# Substitutions in a minibinder against a Caenorhabditis SCP domain-containing protein

The starting design is a 63-residue minibinder that sits mainly along one helix of an SCP domain-containing protein from Caenorhabditis. All structures and binding outcomes here are computed, not measured.

Target sequence: MKLFILLLLLVSTAYNQYPRLPDYRRQRCADETNAYRSHYAKQHSIANMNKLDYNPELEQKLLDKWASIEQCPDTSVKYEDGFVFGLNVKNSKGLIHNLASNAGSMEIACIETTGCEDVPVLSIVMDFG

Starting design: MFDIEQVGFKKNPKDPESVYAVYKDLETGEEFVGDIEYKEEDFKNDPEQLAAFKEFKKALEEN

Computed backbone of the complex, before any changes:
């Protein structure tokens, strides 16, 4: 009993800083990305822009990618193994919107991190179709 | 993730119970309308959006 409680405290202090988003926030992440992609497609006459489906199985790829780097990466885009990662995304970082314009992508996942910025920030992953 | 911001809603002329979200591209200043039809139940677990939706629907009914 006391050892189990102590182990729970140790897990808590090891900080699980990447909780999975609740379903409505997962959907909001996908909806906003798709709204931008649809708008971009209209402006650039892209006939085959895929609508991204949220795939919670891709969230583990984000978690694994984040664990492989320093706890607080700079805002960046990384390509690996047929996926593209937007790390530590902020509203004012225009370079990442070009990533979401890839017509061939079909799936998206998002996580939220805290502790690196004054406010929570999202990171995303998409297949690189 | 994107340099966009939701700035409001727009009524759906084909379905008075639903709305579209309106976004602003913060780099260009252009506003654009999303494709998704939202109803009140879509915001049941999102208190900020639910409040904004109800305020918008109330304004529509007063006009």
């Amino acid at each position: 009993m006391k050892l189990f409680i102590l182990l729970l405290l140790l897990v808590s202090t090891a900080y699980n800083q990447y909780p999975r988003l609740p379903d409505y926030r997962r959907q909001r992440c996908a909806d906003e990305t798709n709204a931008y992609r649809s708008h971009y497609a209209k402006q650039h006459s892209i006939a085959n822009m895929n609508k991204l489906d949220y795939n919670p199985e891709l969230e583990q790829k984000l978690l694994d990618k984040w664990a492989s780097i320093e706890q607080c990466p700079d805002t960046s885009v990384k390509y690996e193994d047929g996926f593209v990662f937007g790390l530590n995304v902020k509203n004012s970082k225009g370079l990442i919107h070009n990533l979401a314009s890839n017509a061939g992508s079909m799936e998206i996942a998002c996580i939220e991190t805290t502790g690196c910025e004054d406010v929570p920030v999202l990171s995303i992953v998409m297949d690189f179709g | 993730m994107f340099d966009i911001e939701q700035v409001g809603f727009k009524k759906n002329p084909k379905d008075p119970e639903s709305v579209y979200a309106v976004y602003k591209d913060l780099e260009t200043g252009e506003e654009f309308v999303g494709d998704i039809e939202y109803k009140e139940e879509d915001f049941k677990n999102d208190p900020e959006q639910l409040a904004a939706f109800k305020e918008f629907k109330k304004a529509l009914e007063e006009n």

Binder M1, F2 and I4 together cover target E32, T33, Y36 and I124, while binder Y23 and F32 meet at target A35. Binder I36 and Y38 reach target D31, and binder D46 lies against target Y24 and forms a salt bridge with target R28.

Each variant is built on and compared with the template, the best design so far. Residues belong to the binder unless marked as the target's.

(1) For the F2H/Y38H variant, the interface is predicted to bind worse. In the template, F2 rests on target T33 and Y36, and Y38 hydrogen-bonds to target D31. The variant has no reliable pose, so the loss cannot be assigned to either histidine.

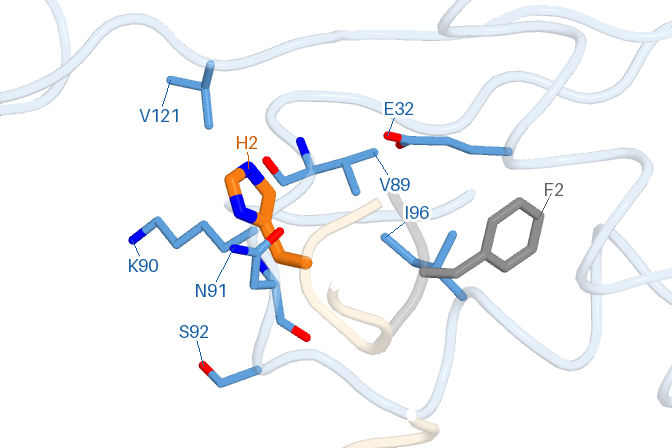
F2H overlaid on the template's pose near target E32, V89 and I96, with the old side chain gray, the new one orange and target residues blue. In every panel, a dashed line is a polar contact in that particular model; the text goes by what most predictions agree on, which may be fewer bonds.

(2) The takeaway for F2H/D25G is that predicted binding deteriorates. D25 only grazes target Y36, but glycine may loosen its strand, and histidine may replace the F2 ring poorly. No dependable placement emerges to distinguish these explanations.

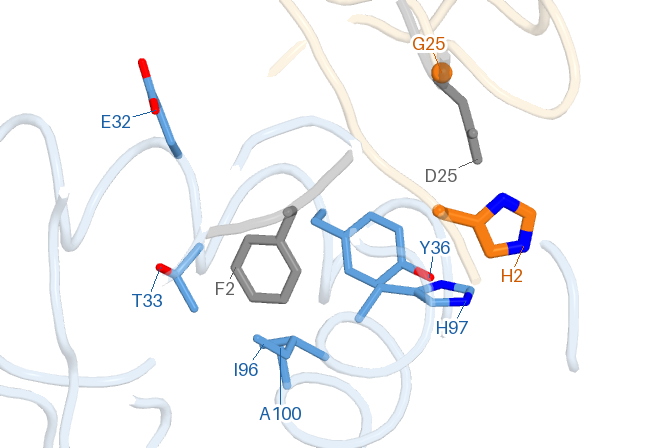
F2H and D25G overlaid on the template's pose, with target T33, Y36 and I96.

(3) D3A with I4H lowers this binder's predicted affinity. D3 had hydrogen-bonded to the backbone of target S92, and I4 had leaned on target E32 and Y36. Losing that bond or making position 4 more polar could be responsible, but the new contacts are uncertain.

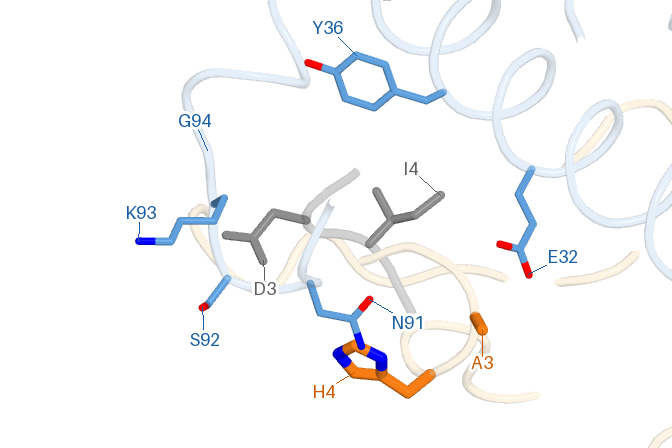
D3A and I4H overlaid on the template's pose, with target E32, Y36 and S92.

(4) For the D46H/Q49E variant, modelled binding is worse. The pair removes the acid that bridges to target R28 and adds one at position 49, which scarcely reaches that arginine. Without a settled pose, the cause remains open.

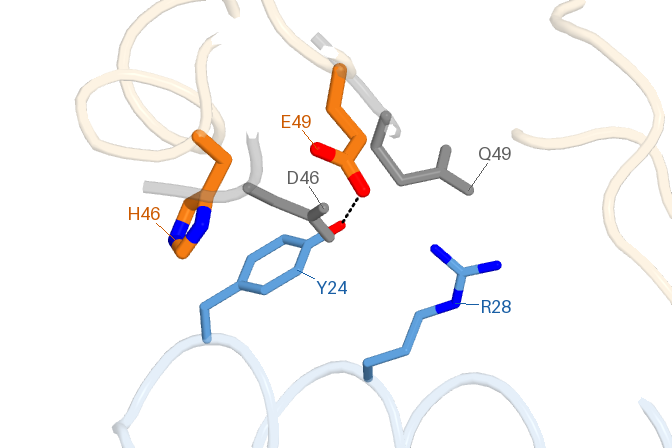
D46H and Q49E beside target Y24 and R28.

(5) The result for Y23W/D46H is that predicted binding holds steady. W23 keeps the tyrosine's contact with target A35 and adds target E32. H46 stays on target Y24 without the salt bridge, while Q6 gains a hydrogen bond to target R28. E30 and D35 lose contacts, so gains and losses may cancel.

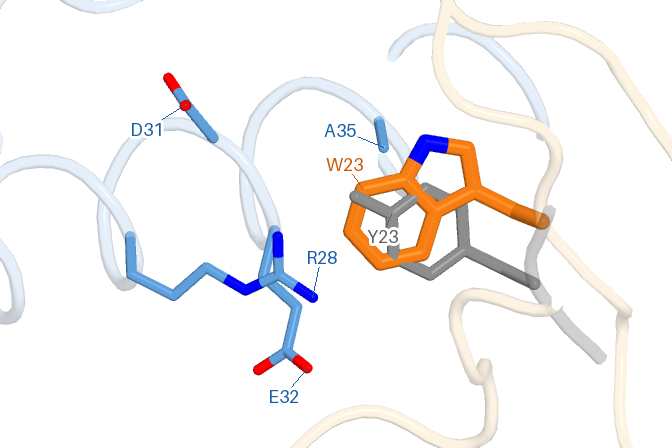
Y23W among target R28, D31, E32 and A35.

(6) Y23R with D46A sharply lowers computed affinity, and the binder can no longer be placed reliably. Since variant 5 tolerates losing the D46 salt bridge, the likelier cause is exchanging an aromatic ring for a charged chain over target A35, although neither substitution is isolated.

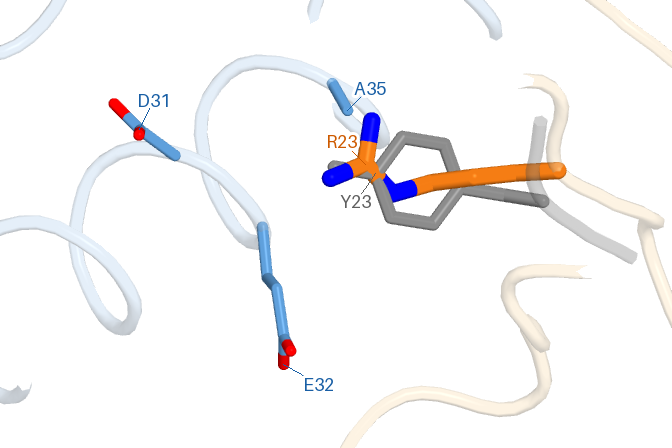
Y23R near target D31, E32 and A35.

(7) For the D25N/D46N variant, the interface is expected to bind no differently. Position 25 still only brushes target Y36, and M1 gains contact with target E32. N46 remains on target Y24 but gives up the salt bridge to target R28, again suggesting that this charge pair is dispensable.

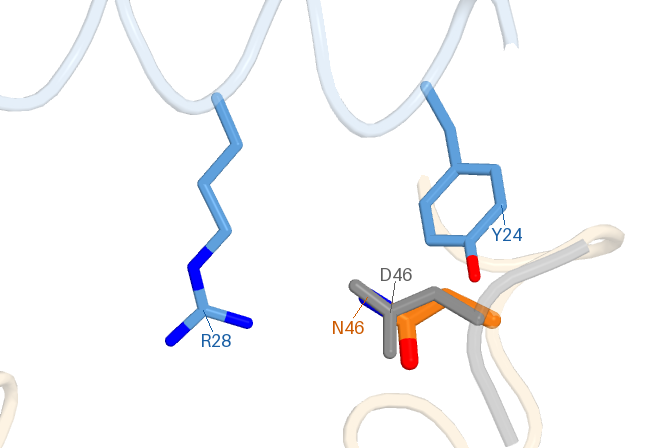
D46N beside target Y24 and R28.

(8) The takeaway for F2Y/I36S is that predicted binding improves. Y2 retains target T33 and Y36, extends to target E32 and I96, and hydrogen-bonds to target T33. S36 replaces a nonpolar contact with a hydrogen bond to target D31. Both hydroxyls find polar partners, so either may contribute. This variant becomes the template.

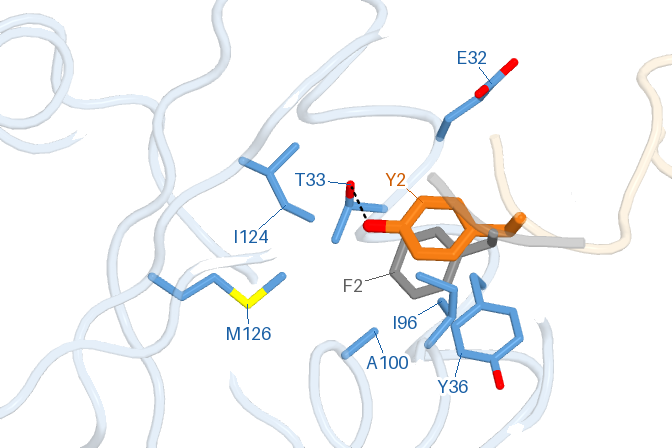
F2Y among target E32, T33, Y36 and I96.

(9) Y23P with D35K greatly lowers predicted affinity, leaving no trustworthy pose. Proline removes the ring over target A35 and, lacking a backbone NH, may disrupt its strand. Lysine reverses the charge of a residue that had hydrogen-bonded to target S38.

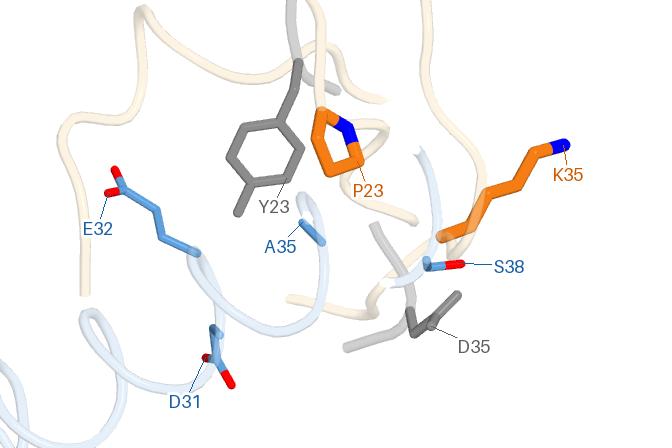
Y23P and D35K overlaid on the template's pose, with target D31, A35 and S38.

(10) For the Y23K/E30T variant, computed binding is far worse, and the placement is unresolved. E30 has only marginal contact with target H39 and Q43 in this template. Loss of the ring on target A35 is therefore the more plausible cause, consistent with variants 6 and 9.

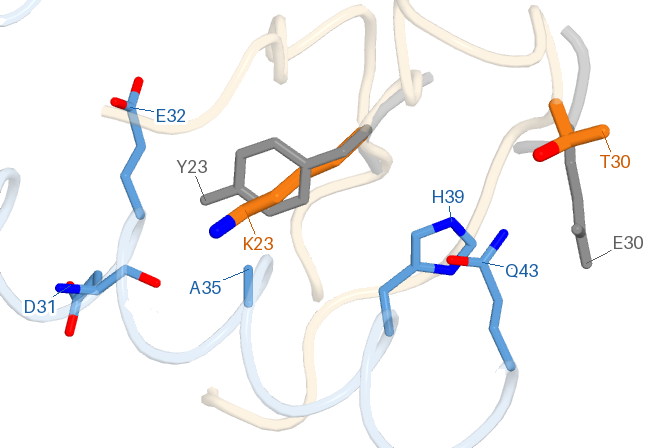
Y23K and E30T overlaid on the template's pose, with target A35, H39 and Q43.

(11) The result for I4R/D35Y is that predicted binding deteriorates severely. Arginine puts a charge where I4 had met target Y36, and a bulky ring replaces the aspartate bonded to target S38. Either could explain why no clear binding arrangement remains.

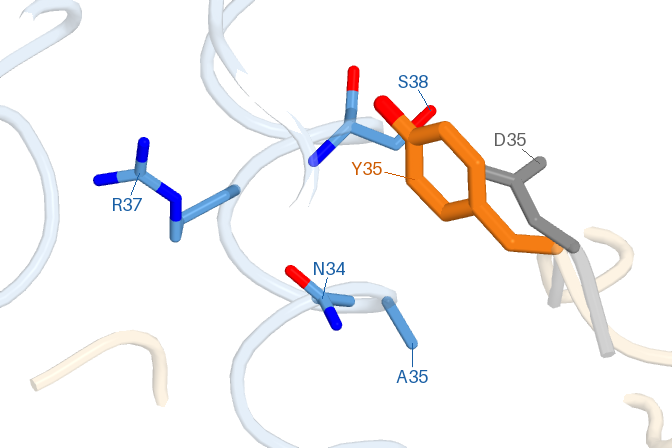
D35Y overlaid on the template's pose, with target N34, R37 and S38.

(12) Y2D with S36H keeps modelled affinity about unchanged, though the binder shifts. D2 leaves the tyrosine's site for target V89 and K90, while M1 picks up target T33 and I96, perhaps compensating. H36 hydrogen-bonds to target Q27 and, through its backbone, to target D31.

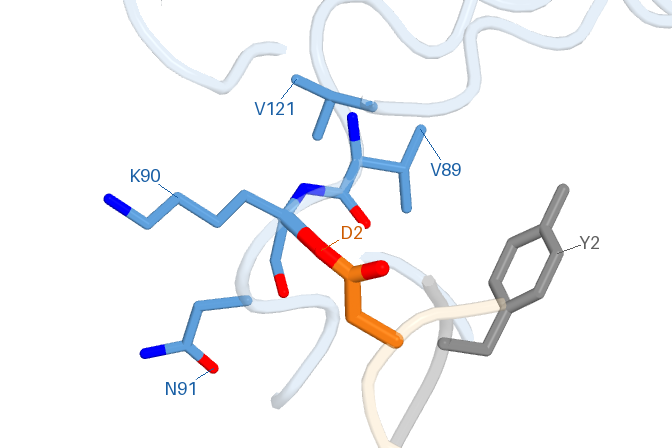
Y2D near target V89 and K90, with the old binder overlaid on the new pose.

(13) For the Y2N/E27I variant, the interface is predicted to bind about equally well. The pose shifts, taking N2 to target K90 and N91, and I27 touches target K93 without the former salt bridge. M1 reaches target I96, and D3 hydrogen-bonds to the backbone of target L95 and I96, which may offset the losses.

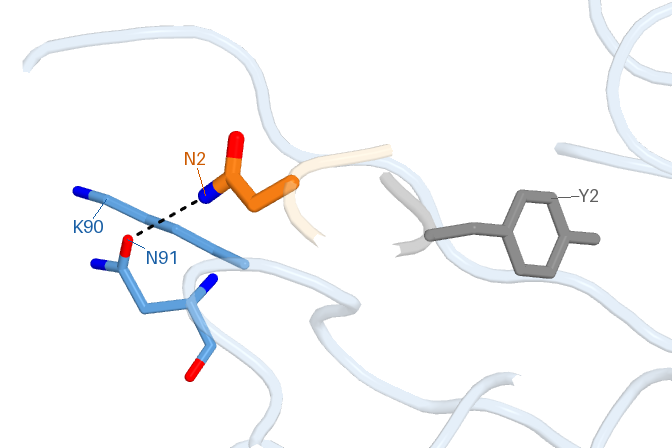
Y2N near target K90 and N91, with the old binder overlaid on the new pose.

(14) The takeaway for S36V/N45E is that computed binding holds steady. V36 touches target D31 without the serine's hydrogen bond, suggesting that this bond matters little. E45 preserves the contact and hydrogen bond with target Y24, probably because that bond uses the binder's backbone.

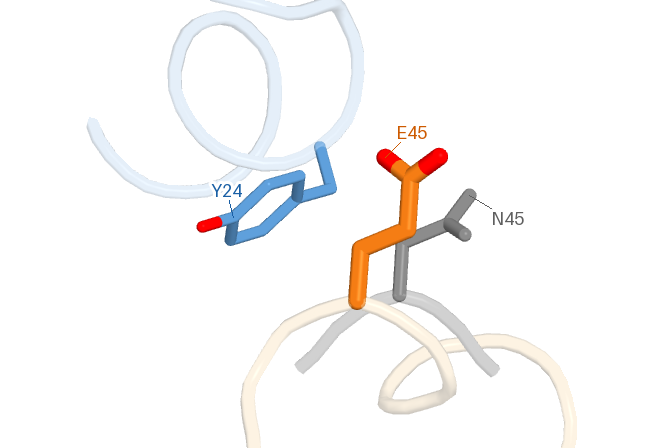
N45E beside target Y24.

(15) M1V with F32R steeply lowers expected affinity, and no credible pose results. Valine may be too short to span target V89, L122 and I124 as methionine does. Arginine replaces the ring on target A35 and H39 with a flexible, charged chain.

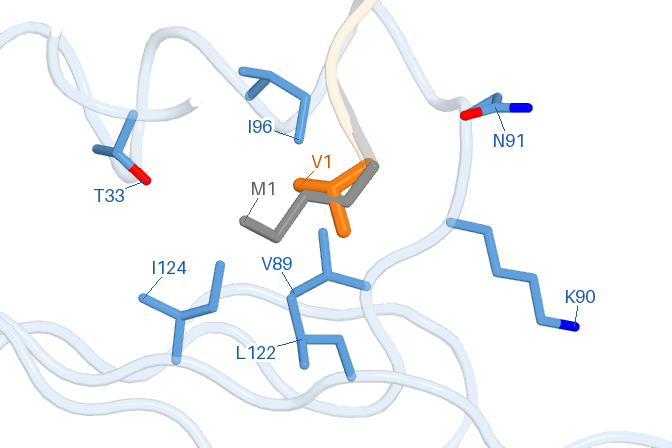
M1V near target V89, L122 and I124.

(16) For the M1F/D46N variant, predicted binding is worse. F1 keeps target V89 and L122 but trades target I124 for target C29, and N46 loses the salt bridge to target R28. Because D46N is tolerated in variant 7, on the earlier template, the rigid ring at position 1 is the likelier problem.

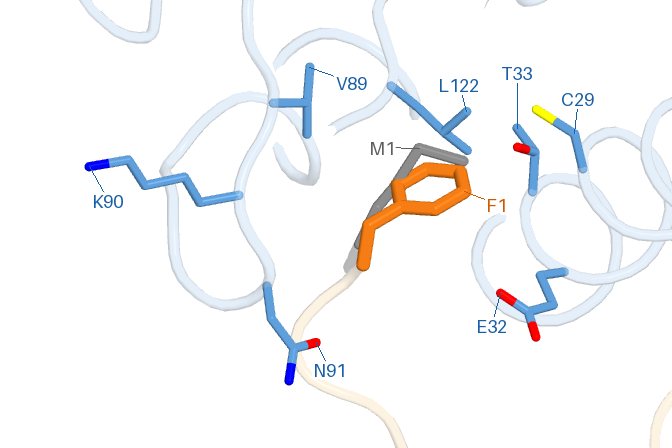
M1F among target C29, V89 and L122.

(17) The result for M1W/F32H is that modelled binding deteriorates greatly, with no well-defined placement. Tryptophan may be too bulky for the methionine's hydrophobic patch, and the more polar histidine may cover target A35 and H39 less well than phenylalanine.

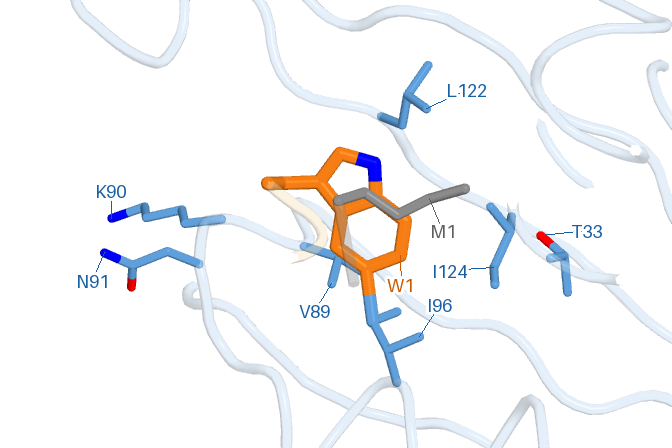
M1W near target V89, L122 and I124.

(18) A21I with D46Y strongly raises predicted affinity. A21 had no consistent contact, whereas the longer I21 reaches target R28. Y46 lies against target Y24 and forgoes the salt bridge. Y23 also gains a hydrogen bond to target D31, and D35 meets target K51. Added nonpolar contact plausibly outweighs the lost charge pair, though the substitutions' shares are unknown. This variant becomes the template.

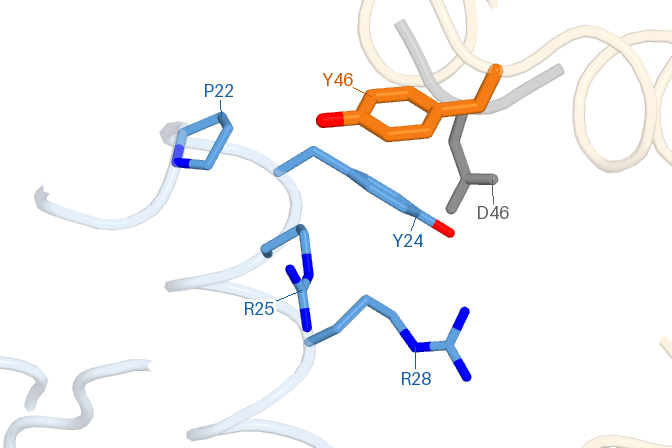
D46Y among target P22, Y24, R25 and R28.

(19) For the F32L/Q49I variant, the interface is predicted to bind worse. L32 keeps target A35 and H39 and adds target Y36, and I49 settles against target Y24, which glutamine had only skimmed. Among other changes, D25 loses target H39 and M1 trades target V89 for target C29. These mixed contacts do not clearly explain the decline.

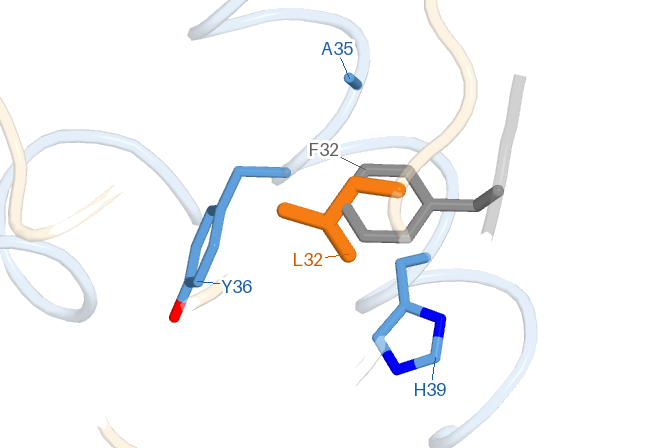
F32L beside target A35, Y36 and H39.

The best design overall is variant 18, which carries F2Y, A21I, I36S and D46Y and is predicted to bind far better than the start.

Final design: MYDIEQVGFKKNPKDPESVYIVYKDLETGEEFVGDSEYKEEDFKNYPEQLAAFKEFKKALEEN

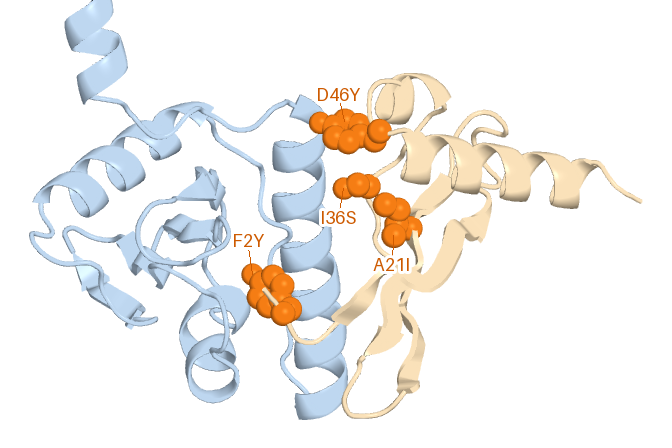
The final complex, with the target pale blue, the binder pale orange and the side chains of F2Y, A21I, I36S and D46Y as orange spheres.

Against this target, the predictions favor aromatic and nonpolar side chains laid along the helix from target Y24 to H39. Position 23 appears to need a large ring, tyrosine or tryptophan, over target A35, with phenylalanine alongside at position 32. At one end, isoleucine at 21 and tyrosine at 46 together suit target R28 and Y24, and the salt bridge there appears optional. At the other, flexible methionine at position 1 fares best on target V89, L122 and I124. Tyrosine at position 2 fits around target T33, although the binder can shift to accommodate aspartate or asparagine. Position 36, beside target D31, accepts serine, valine or histidine.

The predictions disfavor basic residues or proline at 23, the tested replacements for M1, I4 and F32, and histidine at 2. Because every variant pairs two substitutions, these preferences are inferences, firmest where different pairings agree.